Design review of an antibody Fv against an archaeal cysteine methyltransferase

The binder covers a patch of an archaeal cysteine methyltransferase formed by two loops and the helices beside them. One loop displays a proline and neighbouring tyrosines. The other runs from a tryptophan through a pair of glutamates and a lysine into a lysine-rich helix. All structures and outcomes here are computed rather than measured, with effects on binding predicted from modelled interfaces.

Target sequence: MSANKKQKVKEKVYFFLKKIPKGKVTTYKAIANACNISPRQVGKILSENPYYNVPCHRVVRSDGNVGGFTWEEKQNQKKKITLLKKEGVNIKGKKILNFKQVFLYP

Starting Fv: VH: QVQLQESGAEVMKPGASVKISCKATGYTFTDHLMEWVKQRPGHGLEWIGEIQPEFGETYYNEKFKGKATFTADTSSNTAYMQLSSLTSEDSAVYYCARKHGGLDYWGQGTTLTVSS VL: DIELTQSPATLSVTPGDSVSLSCRASQSVSQRLHWYQQKSHESPRLLIKYVSTLESGIPSRFSGSGSGTDFTLSINSVETEDFGMYFCQQSKKDPRTFGGGTKLEIK

Folding the sequences together gives this model.
């Protein structure tokens, strides 16, 4: 994939993610399908995100597990859980309790 | 407006310990990592490490493990760095800096002089 | 550790000149490279984060470019307030490291 193509895919991922509002989540799979890439590629793109107005913490696993999170260049699932709870997402342990109610397709 | 206010200059004897404070105002203290940086003439800038104030998690440059200890007090919005077993090599200016991608706000610096 | 090598060590210019400052990393830092300015007796100031994102309040005459291992800070039409030290920093890998600096001075 050329450098220009890679950049276009990253921008598409960020574009869809910017649409997910406070208190809602989407999944790696849903973003991957919307961007015609793999969920693993979505995860890599999100871990490299330099923009604070792109809410990477709102992307979770399809089974409702919050998943991993890169915050300030370090893995920090605790920060992801804190951010989601502040936005009104009900979480117990690592799992979203009201997942179907807060899930949005991009 | 974001401000990081460090404690004042220190003159210490070898073998002593010192605790430098960094009081944060103008932002939510627990939303950002706080980093510590050493600057000596001729040695440039050295990253000492960082603390996540929300959870108290710390990460150290291996070079400074055993030398520096970070803490944070979220009730007073203050980060601390303790330097132990001081030597002349510890004489430097020490900065705290807030992480927001890069280090977007810096304290004014604390000058530490270690001399007999 | 990732070593950052800045060149030149000193750059003497006349106000109005345009300049480029180089930062080379010993291994790829991807886009995790930042630029700081430090004037005499002052704390460093963040100019640019993530290679090319200009920090709020920084004049548009500053710009950054590069990727991987080779990075450039450009100053279009240097002003007298721009003289001082410039440092690059990588945040890709711990320990985070700084370059040795480039001194921008009046000719």
């Amino acid at each position: 994939m050329s450098a220009n193509k890679k950049q276009k895919v990253k921008e598409k991922v960020y574009f869809f993610l910017k649409k997910i509002p406070k208190g809602k989540v989407t999944t790696y799979k849903a973003i991957a399908n919307a961007c015609n890439i793999s969920p693993r590629q979505v995860g890599k793109i999100l871990s490299e995100n330099p923009y604070y107005n792109v809410p990477c913490h709102r992307v979770v696993r399809s089974d409702g597990n919050v998943g991993g999170f890169t915050w300030e260049e370090k893995q920090n699932q605790k920060k992801k859980i804190t951010l989601l709870k502040k936005e009104g997402v009900n979480i117990k342990g690592k799992k979203i309790l009201n997942f179907k109610q807060v899930f949005l397709y991009p | 407006q974001v401000q990081l206010q460090e404690s004042g200059a220190e003159v210490m004897k070898p073998g002593a310990s010192v605790k430098i404070s960094c009081k944060a105002t103008g932002y939510t203290f627990t939303d950002h990592l706080m980093e510590w940086v050493k600057q000596r003439p001729g040695h440039g800038l050295e990253w000492i490490g960082e603390i996540q104030p929300e959870f108290g998690e710390t990460y150290y440059n291996e070079k400074f493990k055993g030398k520096a200890t970070f803490t944070a007090d979220t009730s007073s919005n203050t980060a601390y760095m303790q330097l132990s077993s001081l030597t002349s090599e510890d004489s430097a200016v020490y900065y705290c800096a807030r992480k927001h991608g890069g280090l977007d706000y810096w304290g004014q610096g604390t000058t530490l002089t270690v001399s007999s | 550790d990732i070593e950052l090598t800045q060149s030149p060590a000193t750059l003497s210019v006349t106000p109005g000149d345009s300049v480029s400052l180089s930062c080379r990393a010993s291994q790829s830092v991807s886009q995790r490279l930042h630029w700081y300015q430090q004037k005499s007796h002052e704390s460093p100031r963040l100019l640019i984060k993530y290679v090319s994102t200009l920090e709020s309040g920084i004049p548009s005459r500053f710009s950054g470019s590069g990727s991987g291992t080779d990075f450039t800070l450009s100053i279009n039409s240097v002003e007298t307030e721009d003289f001082g030290m410039y440092f690059c920093q990588q945040s890709k890998k711990d320990p985070r490291t700084f370059g040795g600096g480039t001194k921008l001075e009046i000719k």

The prefixes H: and L: mark the binder's heavy and light chains, and residues without a prefix belong to the target. Numbering is sequential along each chain and follows no antibody scheme. Each variant is made from, and compared with, the best design so far, called the reference.

The first swap, H:E57T in CDR-H2, removes a glutamate that forms a salt bridge with K78. If tested, it should come out ahead of the reference. The threonine has no lasting contact with the target, so the contacts do not explain the gain, though an exposed salt bridge may barely repay the cost of shedding water. H:E57T is carried forward.

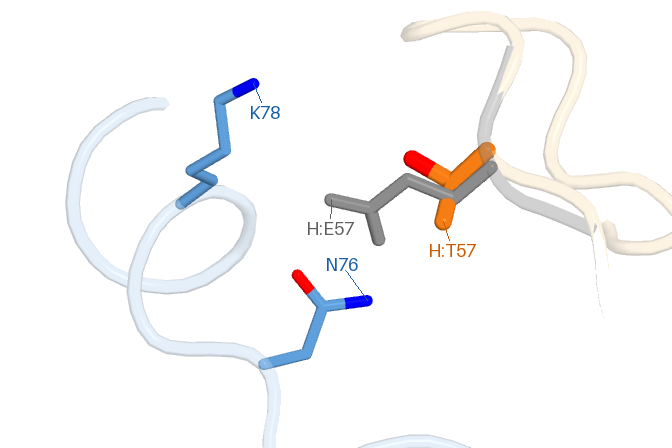
H:E57T near N76 and K78, with the old side chain in gray, the new one in orange and target residues in blue. The close-ups each come from a single predicted structure, whose polar contacts are dashed; the text counts only contacts that most of the models share.

H:Q52R replaces a CDR-H2 glutamine that rests against W71 and hydrogen bonds to N76. This variant is predicted to show much weaker binding than the reference. The model finds no reliable placement for it, possibly because a long, positive side chain fits poorly near K74 and K79.

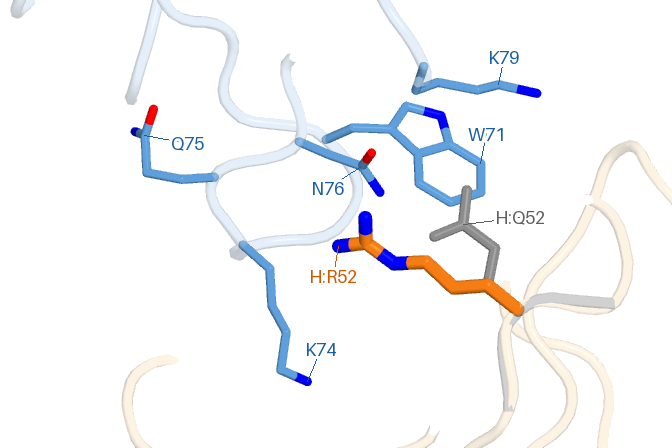
H:Q52R laid onto the reference's pose, with W71, K74, N76 and K79.

H:Q52V, L:V51A and L:R96Y come together. H:Q52 touches W71 and N76, L:V51 in CDR-L2 has no regular partner, and L:R96 in CDR-L3 hydrogen bonds to the E72 backbone while lying near the like charge of K74. As modelled, the binder underperforms the reference by a wide margin. Its pose is uncertain. Valine cannot reproduce the glutamine's hydrogen bond, but any of the swaps could contribute.

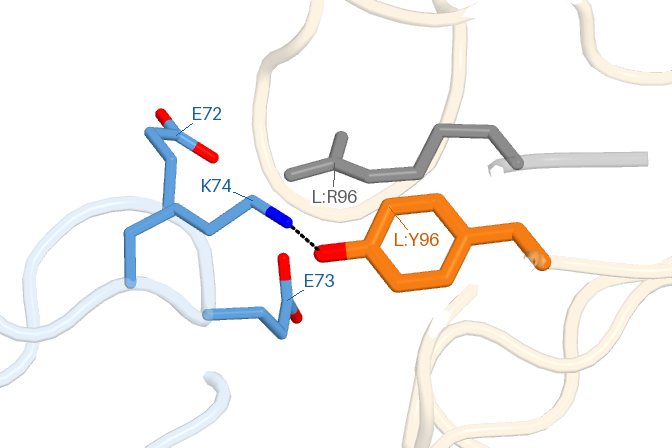
L:R96Y with E72, E73 and K74.

The next variant combines H:Q52D, H:T57D and L:R96Y, changing the glutamine on W71 and N76, the free threonine, and the arginine beside E72 and K74. The computed call is weakened binding relative to the reference. H:D52 forms a salt bridge with K79, H:D57 forms one with K78, and L:Y96 hydrogen bonds to K74, while H:K99 loses its bridge to E73. The new charge pairs apparently fail to make up for what is given up.

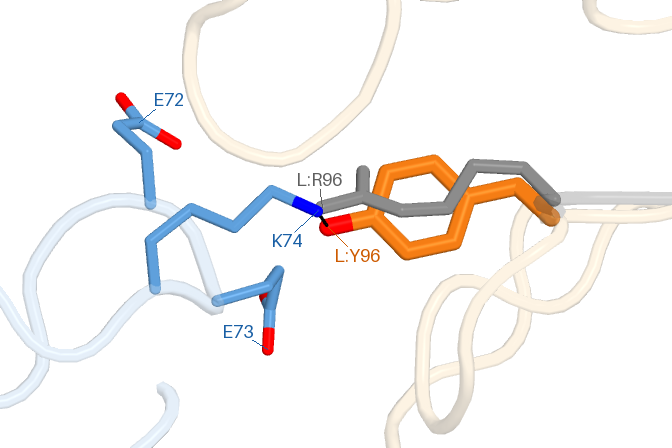
L:R96Y beside E72, E73 and K74.

H:L33F enlarges a CDR-H1 leucine that lies against W71 and E72. By the model's reckoning, this variant is about as good a binder as the reference. The ring keeps those contacts and reaches K74, and H:K99 gains a hydrogen bond to the E72 backbone. The site seems to have room for a ring without clearly rewarding it, and the reference keeps leucine.

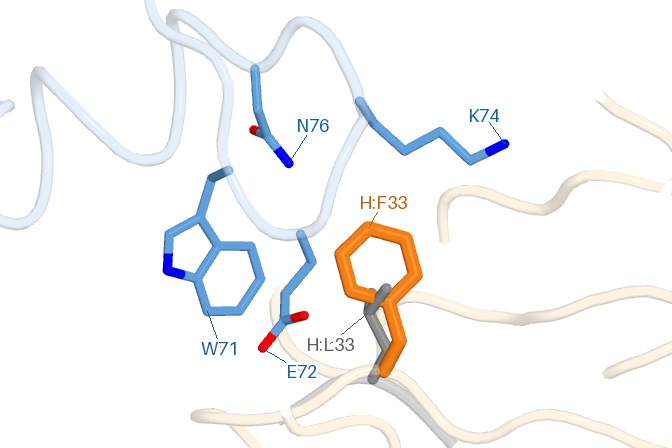
H:L33F with W71, E72, K74 and N76.

H:Y59M replaces the CDR-H2 tyrosine that leans on K74. From the prediction, I'd call it a heavy loser for binding the target. No dependable pose emerges. A flat ring may support the lysine's hydrocarbon stem in a way that flexible methionine cannot.

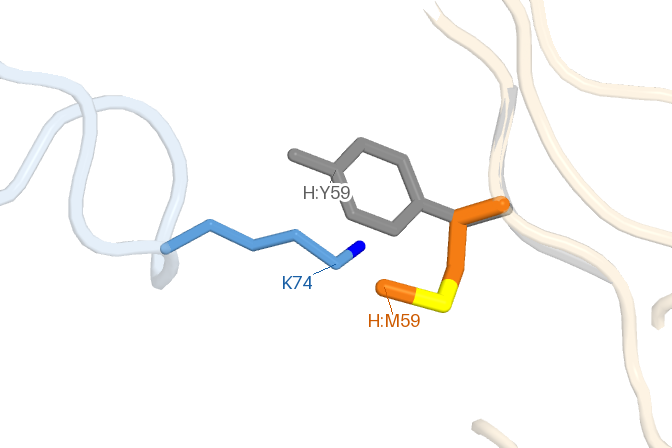
H:Y59M laid onto the reference's pose, with K74.

H:T30E, H:E50P and H:E54I alter a CDR-H1 threonine that grazes K79 and the CDR-H2 glutamates paired with K74 and K79, respectively. If tested, this variant should come out far behind the reference. The model cannot place it with confidence. Losing the acidic partners of those lysines is a plausible cause, as is proline distorting a strand, and the effects cannot be separated.

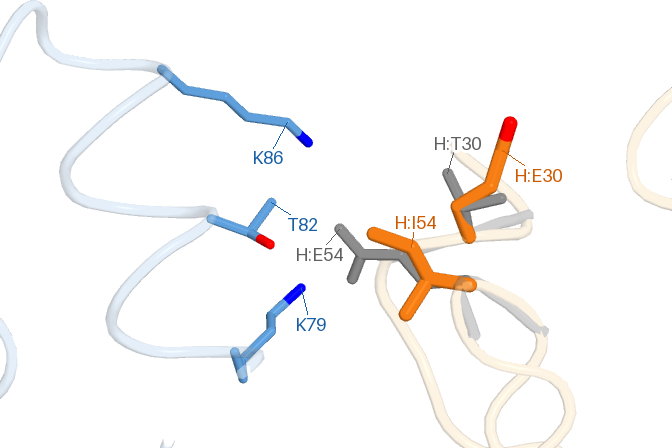
H:E54I and H:T30E laid onto the reference's pose, with K79, T82 and K86.

H:G101F adds a side chain to a CDR-H3 glycine whose backbone hydrogen bonds to Y52 and E72. The variant is expected to show weaker binding than the reference. The ring meets P50, Y51 and Y52, and L:Y50 settles against E73, but of the backbone bonds only that to E72 survives. Glycine may allow a close approach or loop shape that is worth more than the added packing.

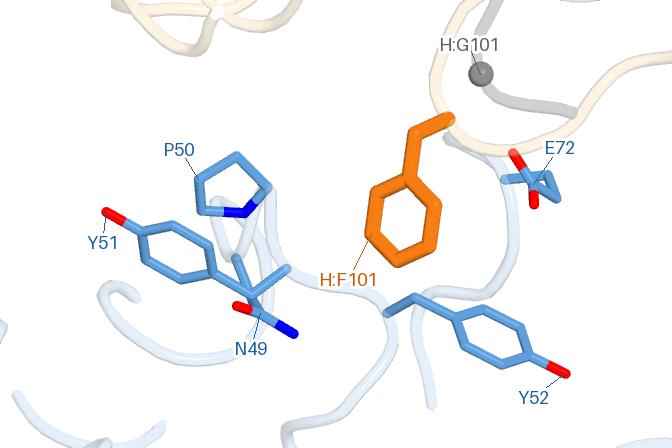
H:G101F with P50, Y51, Y52 and E72.

H:Q52E, H:T57E and L:R96Y again change the glutamine on W71 and N76, the uncommitted threonine, and the arginine bonded to the E72 backbone. In the prediction, the binder greatly underperforms the reference. There is no trustworthy structure to inspect. Glutamate has glutamine's shape but lacks its hydrogen bond donor, which could matter at N76, although that swap is not isolated.

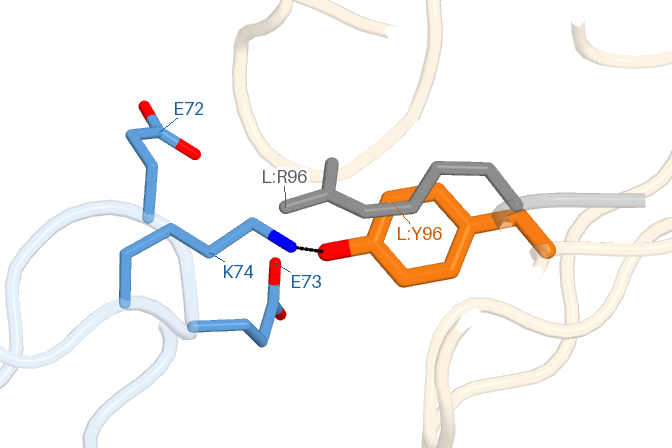
L:R96Y near E72, E73 and K74.

H:Q52D and L:R96Y, at those same sites, are next joined by H:K99R, which replaces a CDR-H3 lysine lying against E72 and paired with E73. The predicted call is weakened binding relative to the reference. H:D52 bridges to K79, L:Y96 bonds to K74, and H:E54 gains a hydrogen bond to T82. H:R99 stays against E72 but misses E73. That loss, or the loss of the glutamine's contacts, may outweigh the gains.

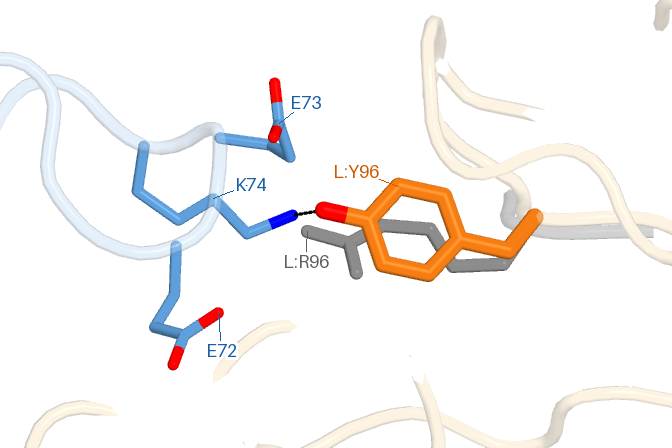
L:R96Y shown with E72, E73 and K74.

L:T53Q lengthens a CDR-L2 residue that has no consistent contact with the target. By the model's reckoning, this variant is a stronger binder than the reference. The glutamine hydrogen bonds to the P50 backbone and lies against Y51. Elsewhere, H:E54 gains packing and a hydrogen bond with T82, while H:K99 loses its bridge to E73. The longer amide probably helps by reaching a loop that threonine cannot. L:T53Q joins H:E57T in the reference.

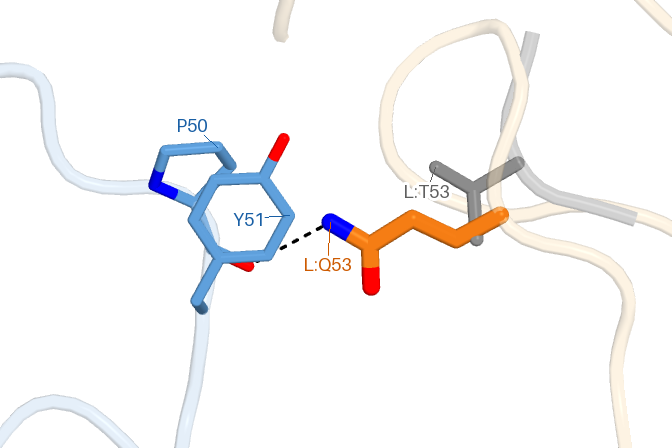
L:T53Q with P50 and Y51.

H:T30I, H:D31Y and H:L33I rework CDR-H1, where the threonine brushes K79, the aspartate pairs with K86, and the leucine covers W71 and E72. I'd call the set roughly neutral for predicted binding. Both isoleucines keep their predecessors' contacts, and H:Y31 hydrogen bonds to K86. H:K99 and L:S91 engage E73, while H:E50 loses its bridge to K74 and H:E54 leaves T82. Gains and losses may cancel, and the reference stands.

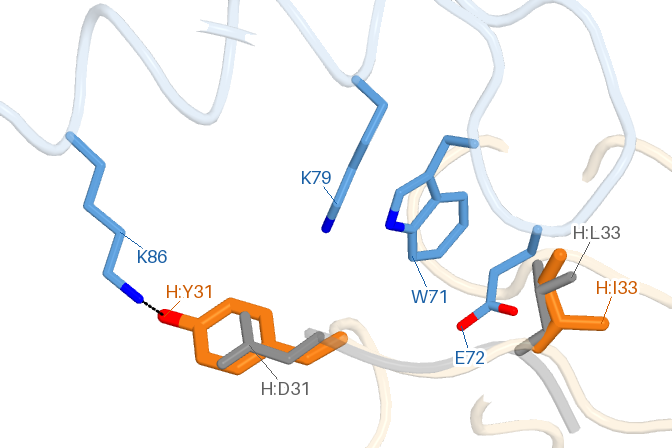
H:D31Y and H:L33I with W71, E72, K79 and K86.

H:L33Y, L:R32Y and L:R96Y replace the leucine on W71 and E72 and two arginines. L:R32 in CDR-L1 bonds to the backbone of S47 and E48, lies along E48 and E73, and forms a salt bridge with E73, while L:R96 bonds to the E72 backbone. If tested, this variant should come out behind the reference. H:Y33 keeps the leucine's contacts and L:Y96 bonds to K74, but L:Y32 retains only packing against E73. Although H:D31 and H:K99 gain salt bridges, the lost polar network of L:R32 is a likely, unproven, cause.

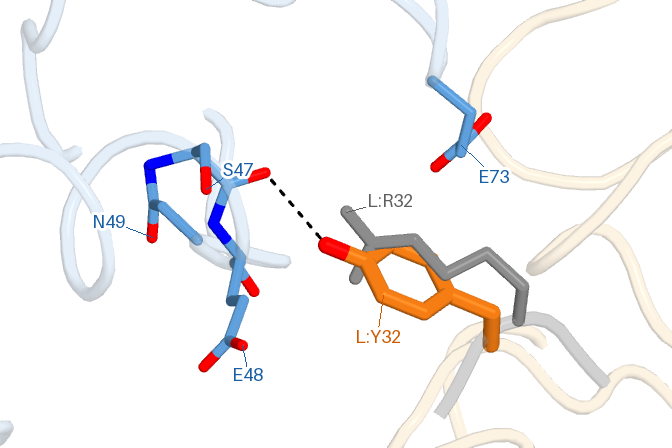
L:R32Y with S47, E48, N49 and E73.

H:D31H, H:K99T and L:R96N change the aspartate paired with K86, the lysine now paired with E72, and the arginine on the E72 backbone. The computed call is greatly weakened binding relative to the reference. The model settles on no clear pose. Removing these charges together may spoil the electrostatic match to the target.

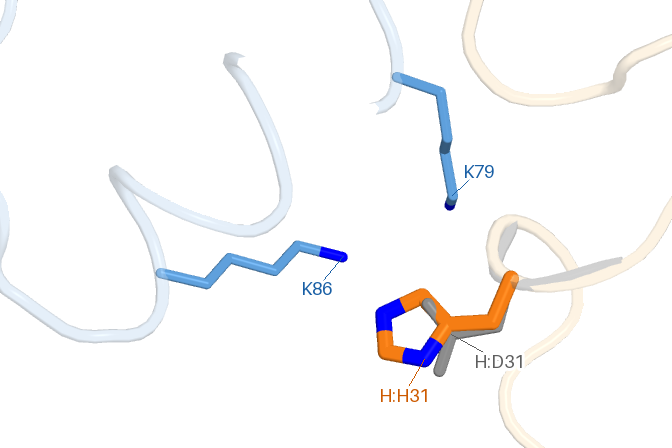
H:D31H laid onto the reference's pose, with K79 and K86.

L:S91H enlarges a CDR-L3 serine that only skims E73. By the model's reckoning, this variant is a weaker binder than the reference. The histidine presses against E73 and hydrogen bonds to it, and H:K99 regains its bridge to E73. These contacts do not account for the loss, though crowding is possible.

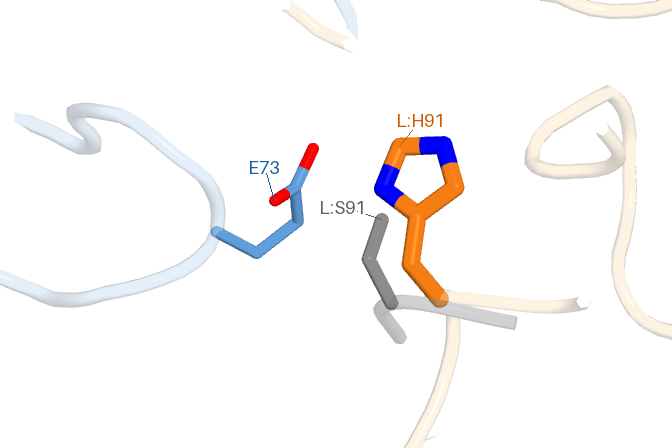
L:S91H with E73.

H:F55E, H:H100Q and L:Q53T replace the CDR-H2 ring against K78, the CDR-H3 histidine against Y52, and the glutamine on P50 and Y51. I'd call this combination a heavy loser for predicted binding. Its pose is unresolved. Reverting L:Q53 undoes an earlier gain, and removing the rings probably adds to the cost.

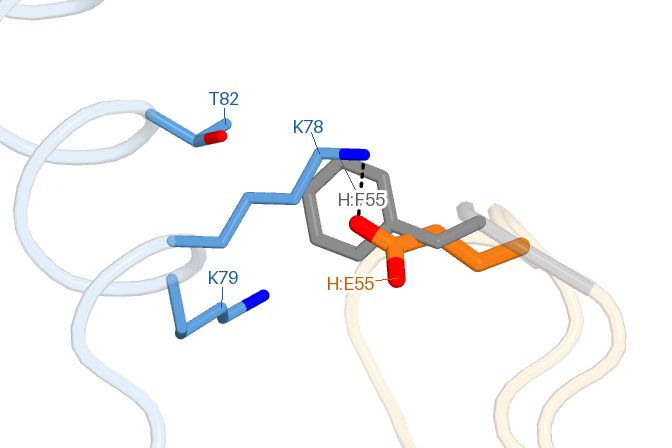
H:F55E with K78, K79 and T82.

H:F55T changes only the phenylalanine that rests on K78. If tested, it should come out far behind the reference. Threonine makes no sustained contact, and its neighbour H:E54 loses its hold on T82. The ring probably covers the lysine's stem and steadies CDR-H2 against the helix.

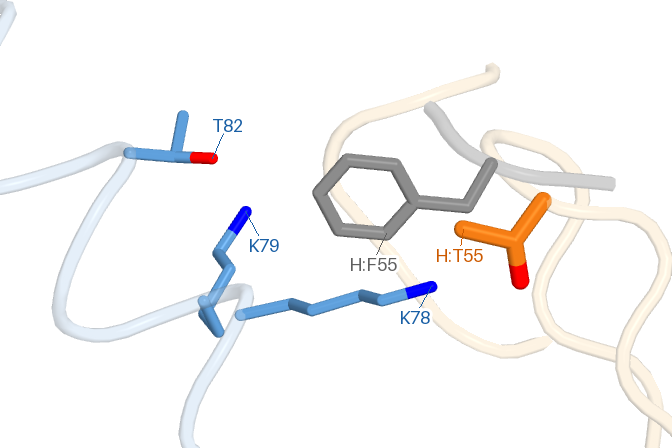
H:F55T with K78, K79 and T82.

H:L33F, L:S30K and L:R96Y change the leucine on W71 and E72, a CDR-L1 serine with no stable partner, and the arginine beside E72 and K74. This variant is predicted to show stronger binding than the reference. H:F33 extends its packing to K74, L:Y96 hydrogen bonds to K74, and L:K30 lies against E48 in a salt bridge, despite the nearby K44. H:D31 also reaches K79, and H:K99 bonds to the E72 backbone while nearing the like charge of K74. H:E54 loses its packing against T82. Since H:L33F alone is neutral and L:R96Y also occurs in losing variants, L:S30K is a tempting explanation, but the swaps may work jointly and none can be credited alone. All three are kept.

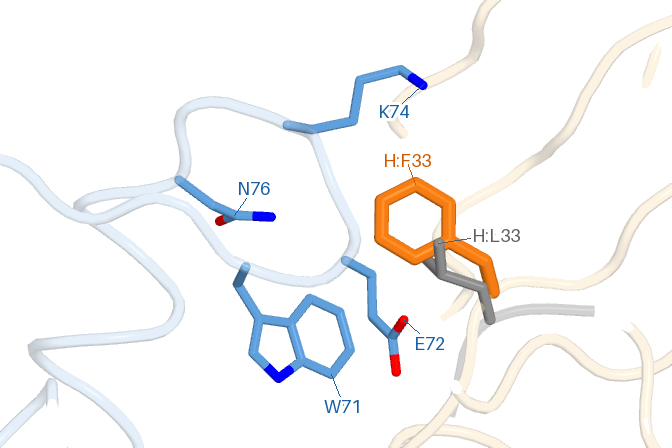
H:L33F beside W71, E72, K74 and N76.

The best design overall carries H:L33F, H:E57T, L:S30K, L:T53Q and L:R96Y. It is predicted to bind far better than the starting Fv, and its interface is modelled with confidence.

Final Fv: VH: QVQLQESGAEVMKPGASVKISCKATGYTFTDHFMEWVKQRPGHGLEWIGEIQPEFGTTYYNEKFKGKATFTADTSSNTAYMQLSSLTSEDSAVYYCARKHGGLDYWGQGTTLTVSS VL: DIELTQSPATLSVTPGDSVSLSCRASQSVKQRLHWYQQKSHESPRLLIKYVSQLESGIPSRFSGSGSGTDFTLSINSVETEDFGMYFCQQSKKDPYTFGGGTKLEIK

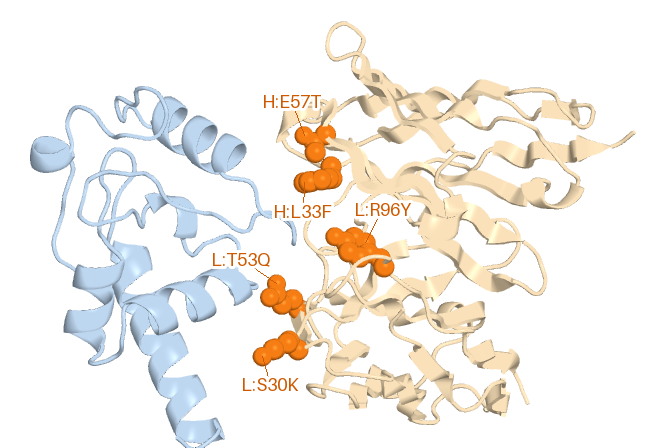
The whole final complex, with the target in pale blue, the binder in pale orange and side chains that differ from the start as orange spheres.

The predictions favor a binder that meets this target's lysines with both rings and acids. Aromatic H:F55 lies against K78 and K79, aromatic H:Y59 lies against K74, and the single swap tried at each is very costly. Acidic H:D31, H:E50, H:E54 and L:D94 pair with K74, K79 and K86, though their individual worth is untested. The neutral amide of H:Q52 suits W71 and N76, and every variant that replaces it fares worse. H:33 accepts leucine or phenylalanine, while L:Y96 is supported only in combination.

Around E48, E72 and E73, the predictions favor long, positive side chains at L:30, L:32 and H:99, on evidence from combined swaps. Along P50 to Y52, they favor glutamine at L:53 and glycine at H:101, with H:H100 resting on Y52. They argue against bulky rings at H:101 or L:91, against stripping several charged contacts at once, and against adding an acid merely because a lysine is within reach: at H:57, a threonine without a partner does better than a glutamate in a salt bridge.